The target was the WYL domain-containing protein of Malonomonas rubra.

Target sequence: MNFTELISQAGRQRRTVRLTFRGKVDEQQVESAELEPYNTREFGGKVSLFCLDVERCVCLNVDLASIIDAEITNHSFKPRFPVAF

Starting antibody Fv, numbered sequentially along each chain: VH: EVQLVQSGAEVKEPGSSVKVSCKASGGTFRKDSISWVRQAPGQGLEWMGVILPMFDAKNYAQKFQGRVTITADESTTTVYMELSSLRSDDTALYYCARNSYSSDSALRFGKGLDPWGQGTLVTVSS VL: AIRMTQSPSSLSASVGDRVTITCRASQSISDDLNWYQQKPGKAPKVLIYGASKLQSGVPSRFSGSGSGTDFTLTISRLQPEDFATYYCQQDSRYPPSFGGGTKVEIK

Modelled complex:
Amino acid sequence: MNFTELISQAGRQRRTVRLTFRGKVDEQQVESAELEPYNTREFGGKVSLFCLDVERCVCLNVDLASIIDAEITNHSFKPRFPVAF
Amino acid sequence: EVQLVQSGAEVKEPGSSVKVSCKASGGTFRKDSISWVRQAPGQGLEWMGVILPMFDAKNYAQKFQGRVTITADESTTTVYMELSSLRSDDTALYYCARNSYSSDSALRFGKGLDPWGQGTLVTVSS
Amino acid sequence: AIRMTQSPSSLSASVGDRVTITCRASQSISDDLNWYQQKPGKAPKVLIYGASKLQSGVPSRFSGSGSGTDFTLTISRLQPEDFATYYCQQDSRYPPSFGGGTKVEIK
């Protein structure tokens, strides 16, 4: 499933997204985070999501290919950067 | 190389507040996620909260919610932690530390806290 | 919050000994487990991240293993500079949490 449309919808609605990802060391391991999505960009054939992890307070560029699942939450956010989807 | 240098030791009365500074150098400050961790005498490590200056994004451990405020000043590349309503069990070494994260495309939670500041001893008289 | 139980709380060992320290999480944390070394009067220093990945500059006598809930730090040949307190820390679930520490002392 391509999650780009769901993430773009969340950004336009100013809603956070719960993402589920593969682990870095063992791709069988699954992690999750609640994110504020801001934009996507393509570089070298890869599409990355620029976002904020709201719990850890870290800025991420997430490869969309690493995403296993995405769910729009019922939490709103006030953008700190332009949301451009 | 990122370095974190903290303000000096403080002695405080119960009920007062303390504000500890953590000056960063060698990094891109705005993008450095900084955590605060304390260590009571002879005790283990206790996570207090985190800030990311770029977003002015903050999160605090439940135990400290309402008493801790973490702020950042980009012009001096300094992070501050203020703890209010001090009591004797707040006596501890207070550390700032940078959250280290992989630059990989896959989302991961990181490579631990590195580096750490030297620590600031806050003593609350009883 | 995830509780991290570290054992033993202290141990005495001689230079050259093999030392093992364990850390147990109250629920699965995958491989999101870090190990820190803290010497008296000094800030902690990360040794291992992601359960088994050695931080740059850390001697190869340090190794980490485990996933899920049970994790081990091993020092294969204890050196004089290794007498310190060791902490595990989970970074899987917010908020991060530390184990209680293991003090390694000279016998």

All structures and binding effects described here were computed, and none was measured.

## Mutant 1

VH Y101N and S105I were combined with VL S30D and R93F. Y101 had rested against target V58, S105 against target D63 and S30 against target Q29, while R93 grazed target R56.

Predicted affinity fell far below that of the starting design, which remained the running best. No reliable binding mode emerged. Removing the aromatic cover from V58 may have contributed, but the substitutions could not be judged separately.

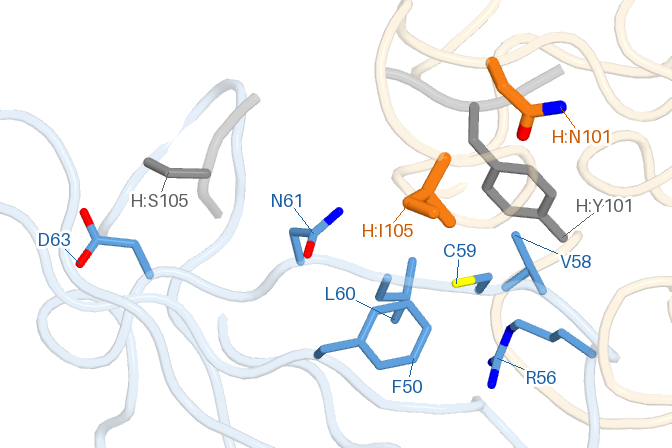
VH S105I and Y101N are overlaid on the earlier pose near target V58 and D63, with old side chains gray, new ones orange and target residues blue. In every panel, a dashed line is a polar contact in that particular model; the discussion ignores those that don't recur across predictions.

## Mutant 2

The substitutions were VH F55L, Y101F and R108Y, with VL D31S. F55 had lain among target Y38, F50, L52, C59, R80 and F81, and Y101 against target V58. R108 had no stable partner, and D31 brushed target V25 and Q29.

The predicted effect was positive, and this mutant became the running best. Y108 met target F21, E31, R56 and L60 and hydrogen-bonded to R56, while F101 reached both R56 and V58. L55 retained target L52, R80 and F81, including the backbone hydrogen bond to R80. Tyrosine plausibly suited its partly hydrophobic, partly charged surroundings better than arginine, although it was not tested alone.

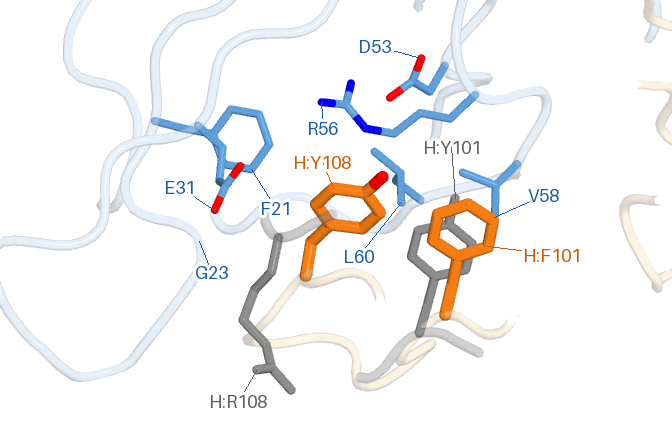
VH R108Y and Y101F are shown with target F21, E31, R56, V58 and L60.

## Mutant 3

VH L107G and F109H accompanied VL S30Y. L107 had leaned on target K24, F109 had no persistent contact, and S30 skimmed target Q28, Q29 and V30.

The mutant scored below the running best in predicted affinity. H109 approached target G23 and Q29 and hydrogen-bonded to target E31, Y30 lay against target V30, and G107 only grazed target N61. These new contacts did not explain the decline.

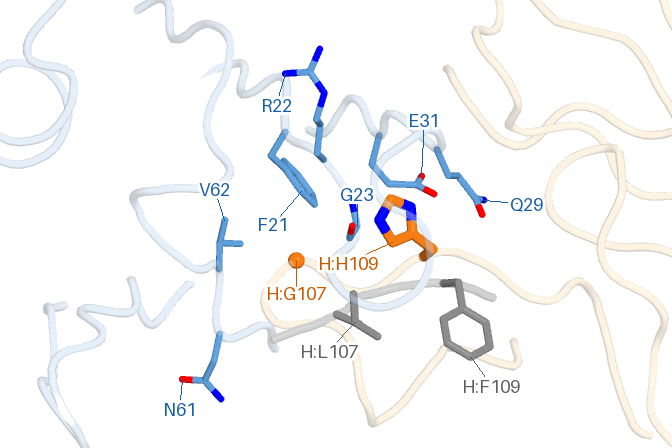
VH F109H and L107G are shown with target G23, Q29, E31 and N61.

## Mutant 4

This mutant carried VH S33L and V50Y with VL S31R and Y94W. S33 had hydrogen-bonded to the backbone of target C57, a residue that V50 also touched. S31 lay loosely by target Q29, and Y94 covered target E55 and R56.

The predicted effect was strongly negative, and the complex could not be modelled with confidence. Leucine cannot make the serine's side-chain hydrogen bond, and the larger residues may have crowded the target around C57.

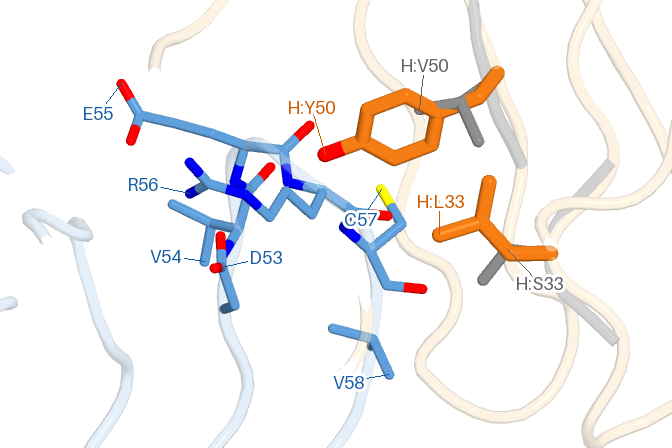
VH V50Y and S33L are overlaid on the earlier pose beside target E55, R56 and C57.

## Mutant 5

VH received L55N, D104M and L107V. L55 had contacted target L52, R80 and F81, and L107 target K24, whereas D104 had no regular partner.

Predicted affinity fell. N55 held on to R80 but lost L52 and F81, the latter now touched by VH M54. V107 still met K24, and M104 found no partner. A polar amide was probably a poor replacement for leucine on this hydrophobic patch.

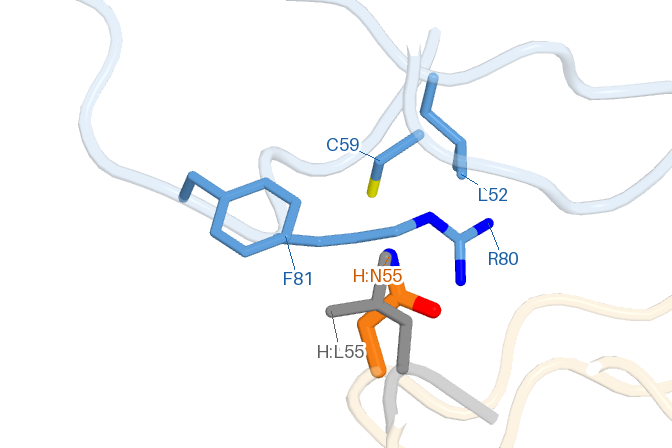
VH L55N is shown with target L52, R80 and F81.

## Mutant 6

VH S105Q, L107A and Y108D were joined by VL Y94L. S105 had brushed target S48 and N61, and L107 had touched target K24. Y108 engaged target F21, E31, R56 and L60, and Y94 target E55 and R56.

Predicted affinity dropped sharply, and the placement of the Fv became uncertain. The mutant gave up aromatic rings on both chains, and D108 may also have been repelled by E31.

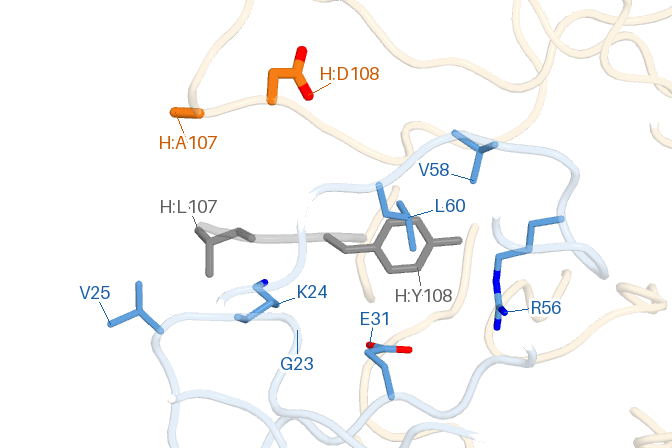
VH Y108D and L107A are overlaid on the earlier pose near target K24, E31, R56 and L60.

## Mutant 7

The substitutions were VH I51T and A57I, with VL S92M. A57 had sat against target C57, which I51 only skimmed, and the S92 backbone hydrogen-bonded to target R56.

The predicted effect was negative. I57 additionally reached target L52, M92 kept the backbone bond, and VH D104 formed a salt bridge with target K24. However, VH L55 lost its hydrogen bond to target R80, perhaps because the bulkier I57 shifted their shared loop.

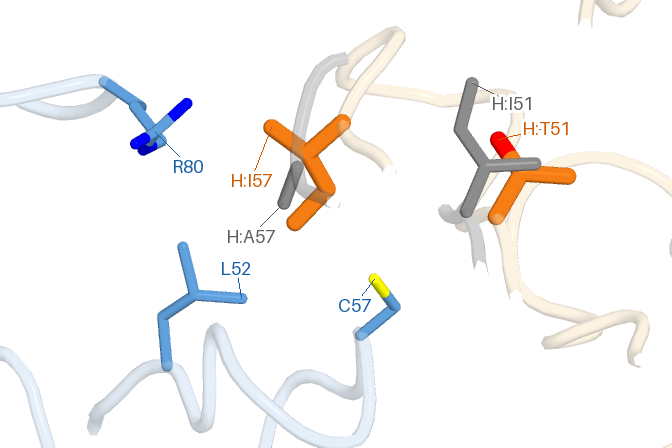
VH A57I and I51T are shown with target L52, C57 and R80.

## Mutant 8

VH S105N was combined with VL D32E, D91E and S92W. S105 had lightly touched target S48 and N61, D32 lay near the similarly charged target E31, and the backbones of D91 and S92 bonded to target R56.

Predicted affinity was essentially unchanged, and the running best was retained. W92 spread across target V30, E31 and S32, N105 met target K24, and VL K53 formed a salt bridge with target D26. The loss of the backbone bond at position 92 may have offset these gains, while E32 left the charge conflict unresolved.

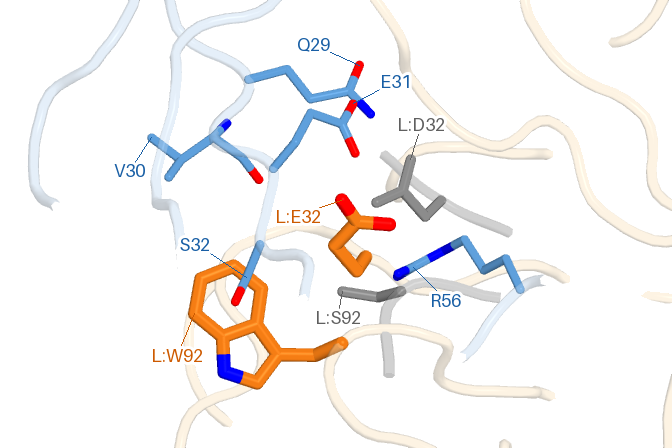
VL S92W and D32E are shown with target V30, E31, S32 and R56.

## Mutant 9

VH L55I, N59Y and S105T were introduced together. L55 had occupied the patch formed by target L52, R80 and F81. N59 had touched target E55 and hydrogen-bonded to its backbone, and S105 grazed target S48 and N61.

The mutant scored far below the running best, with no dependable predicted complex. Tyrosine may have been too long to preserve the bond to E55, and the branching of isoleucine may have strained the loop.

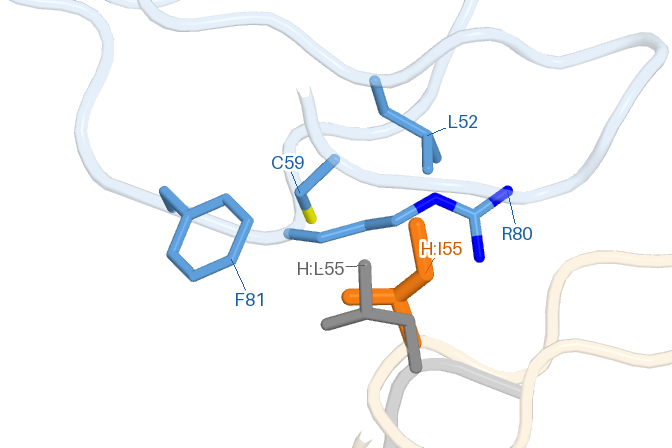
VH L55I is overlaid on the earlier pose with target L52, R80 and F81.

## Mutant 10

Here VH L55I came with VH L107F and Y108K. L55 had contacted target L52, R80 and F81, L107 target K24, and Y108 target F21, E31, R56 and L60.

The predicted effect was large and negative. I55 kept the hydrophobic contacts but lacked the backbone bond to R80. F107 took over F21 and E31, K108 merely brushed R56 and L60, and VL Y94 lost R56. A weaker hold on both arginines was a plausible cause.

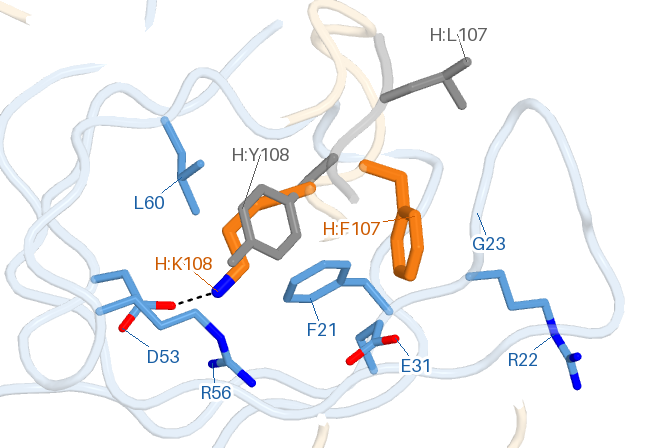
VH Y108K and L107F are shown with target F21, E31, R56 and L60.

## Mutant 11

VH L107G and VL S30Y were tried again, now with VL D32N. L107 had rested on target K24, S30 had skimmed target Q28 to V30, and D32 sat close to the acidic target E31.

Predicted affinity rose, making this the running best. N32 hydrogen-bonded to the backbone of target V30, against which Y30 also lay. VH D104 engaged target G23 and K24, although VH Y108 lost target F21 and its bond to target R56. Comparison with mutant 3 pointed to D32N, the retention of VH F109, or both. The neutral amide probably relieved repulsion from E31.

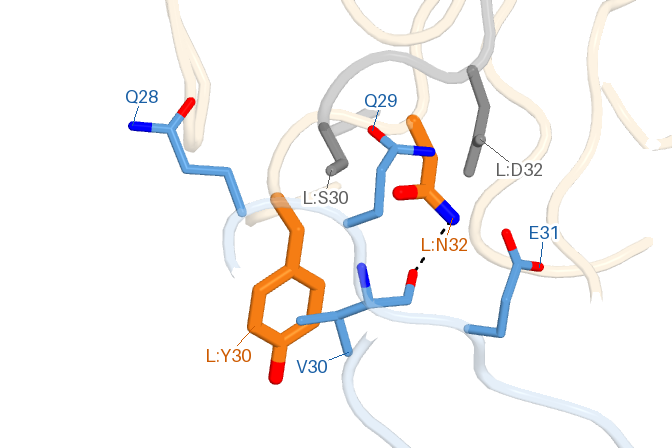
VL D32N and S30Y are shown with target Q29, V30 and E31.

## Mutant 12

VH K58S accompanied VL Y30M and S31L. K58 had grazed target V54 and C57, Y30 had covered target V30, and S31 touched target Q28.

A steep fall in predicted affinity followed. M30 still met V30 and L31 moved to target Q29, but VH D104 lost its hydrogen bonds to the backbone of target K24 and V25. Disturbance of that loop may have mattered, though new hydrogen bonds elsewhere left the size of the fall unexplained.

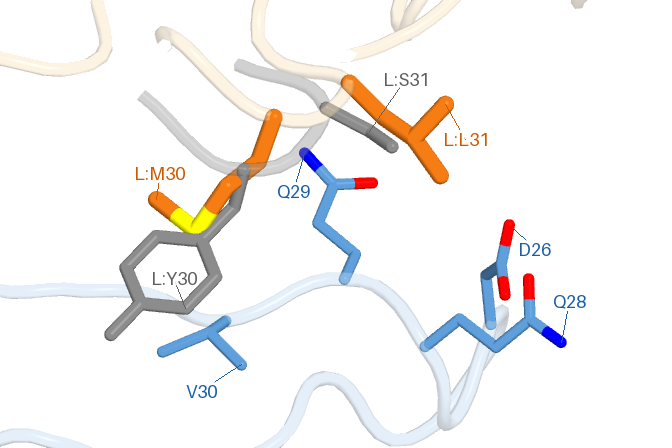
VL S31L and Y30M are shown with target Q28, Q29 and V30.

## Mutant 13

The substitutions were VH S33N, D104S and G110D, with VL K53Y. S33 had bonded to the backbone of target C57, and D104 to that of target K24 and V25. G110 lay just within reach of target E31, and K53 formed a salt bridge with target D26.

The predicted effect was severely negative, leaving no credible binding mode. Removing the salt bridge while placing an acid near E31 probably worsened the electrostatic match.

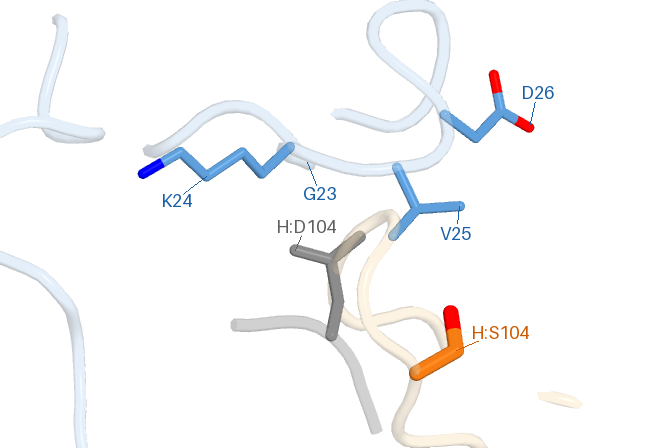
VH D104S is overlaid on the earlier pose beside target G23, K24, V25 and D26.

## Mutant 14

VH L55N was paired with VH G107E and Y108F. L55 had lain against target L52, R80 and F81, G107 had brushed target N61, and Y108 rested on target L60.

Predicted affinity fell markedly. N55 again kept only R80, while E107 and F108 made glancing contact with target K24 and E31, respectively. VH D104 lost its hold on target G23 and K24. Reduced hydrophobic contact and a rearranged CDR-H3 were both possible causes.

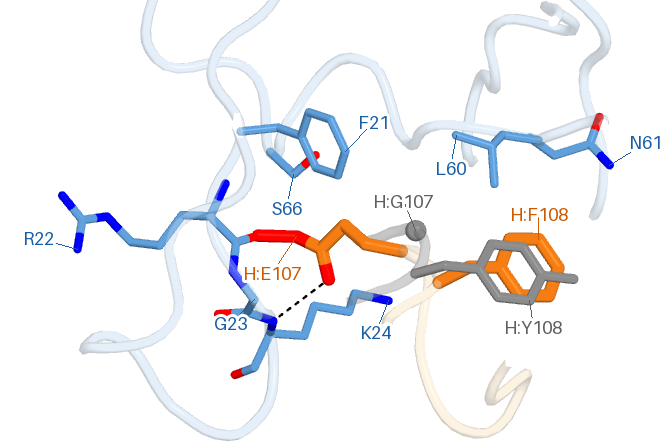
VH Y108F and G107E are shown with target F21, K24, L60 and N61.

## Mutant 15

VH S33N, D56N and Y108L were combined with VL Y94F. S33 had bonded to the backbone of target C57, D56 had grazed target R80, Y108 touched target L60, and Y94 spanned target E55 and R56.

The mutant scored below the running best in predicted affinity. N33 bonded to the backbones of both R56 and C57, but L108 only skimmed target F21 and E31, and F94 lost R56. VH D104 also gave up hydrogen bonds. These losses apparently outweighed the gains, including a salt bridge from VL D91 to R56.

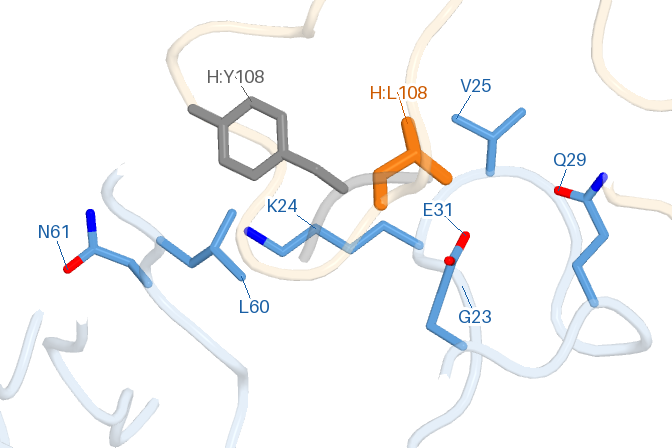
VH Y108L is shown with target K24, E31 and L60.

## Mutant 16

VH D32Y was introduced with VL D91T and S92F. VH D32 had no lasting target contact, while D91 and S92 bonded through their backbones to target R56.

The predicted effect was positive, and the mutant became the running best. T91 preserved its bond, F92 settled against target E31 and S32, and Y32 remained without a partner. VH Y108 gained target F21, K24 and V62, although VH S33 and D104 lost hydrogen bonds. Broader aromatic contact and less negative charge may both have helped, since the ring at position 92 in mutant 8 had come with no net gain.

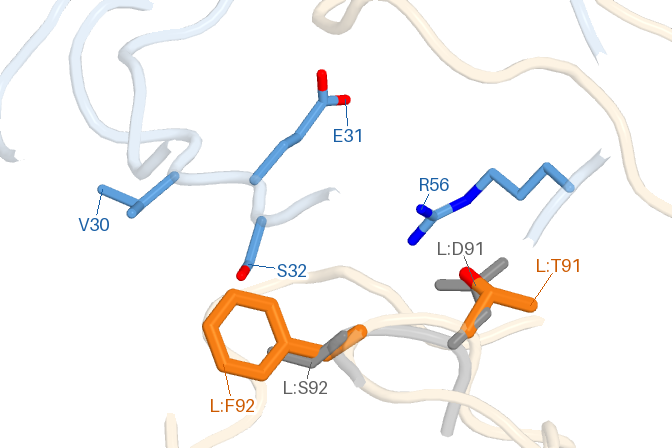
VL S92F and D91T are shown with target V30, E31, S32 and R56.

## Mutant 17

VH received G107A, Y108R and F109H. G107 had grazed target K24 and E31. Y108 had contacted target F21, K24, E31 and V62 and bonded to the backbone of target D63, while F109 lay among target F21, E31, D53, R56, V58 and L60.

The predicted effect was about neutral, and the running best stood. A107 and R108 only brushed E31 and L60, while H109 hydrogen-bonded to target Q29 and, through its backbone, to E31. The contacts did not explain why so much lost packing cost so little.

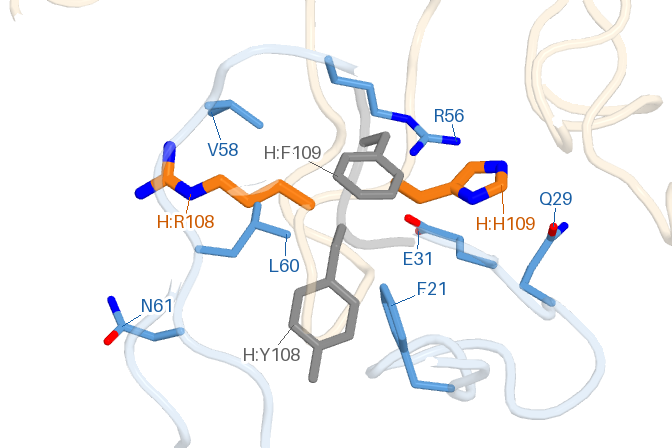
VH Y108R and F109H are shown with target F21, Q29, E31 and L60.

## The overall best design

Mutant 16 was the best design, with a confidently modelled interface and a predicted affinity far above the start. It carried VH D32Y, F55L, Y101F, L107G and R108Y, and VL S30Y, D31S, D32N, D91T and S92F.

Its sequence was: VH: EVQLVQSGAEVKEPGSSVKVSCKASGGTFRKYSISWVRQAPGQGLEWMGVILPMLDAKNYAQKFQGRVTITADESTTTVYMELSSLRSDDTALYYCARNSFSSDSAGYFGKGLDPWGQGTLVTVSS VL: AIRMTQSPSSLSASVGDRVTITCRASQSIYSNLNWYQQKPGKAPKVLIYGASKLQSGVPSRFSGSGSGTDFTLTISRLQPEDFATYYCQQTFRYPPSFGGGTKVEIK

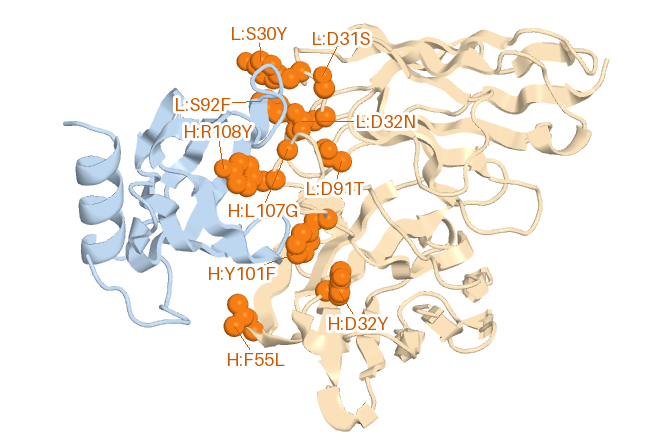
The whole final complex is shown with the target pale blue, the binder pale orange and the substituted side chains as orange spheres.

## What the predictions favored

Because substitutions always came in groups, these preferences are inferences. The predictions favored compact VH residues around target C57 (V50, L52 and A57), and leucine at VH 55 against target L52, R80 and F81, with a backbone bond to R80. Target E55 and R56 were held by the amide of VH N59, the ring of VL Y94 and the backbone of VL T91.

Aromatic residues suited the rest of the site: VH F101 on target V58, VH Y108 and F109 around target F21, V62 and L60, and VL Y30 and F92 along target V30 to S32. The VH 108 and 109 rings could, however, be replaced together with little predicted change. A neutral hydrogen-bonding residue was preferred at VL 32.

The predictions argued against acids near target E31, added bulk around target C57, and asparagine or isoleucine at VH 55. Every mutant that replaced VL Y94 also fared worse.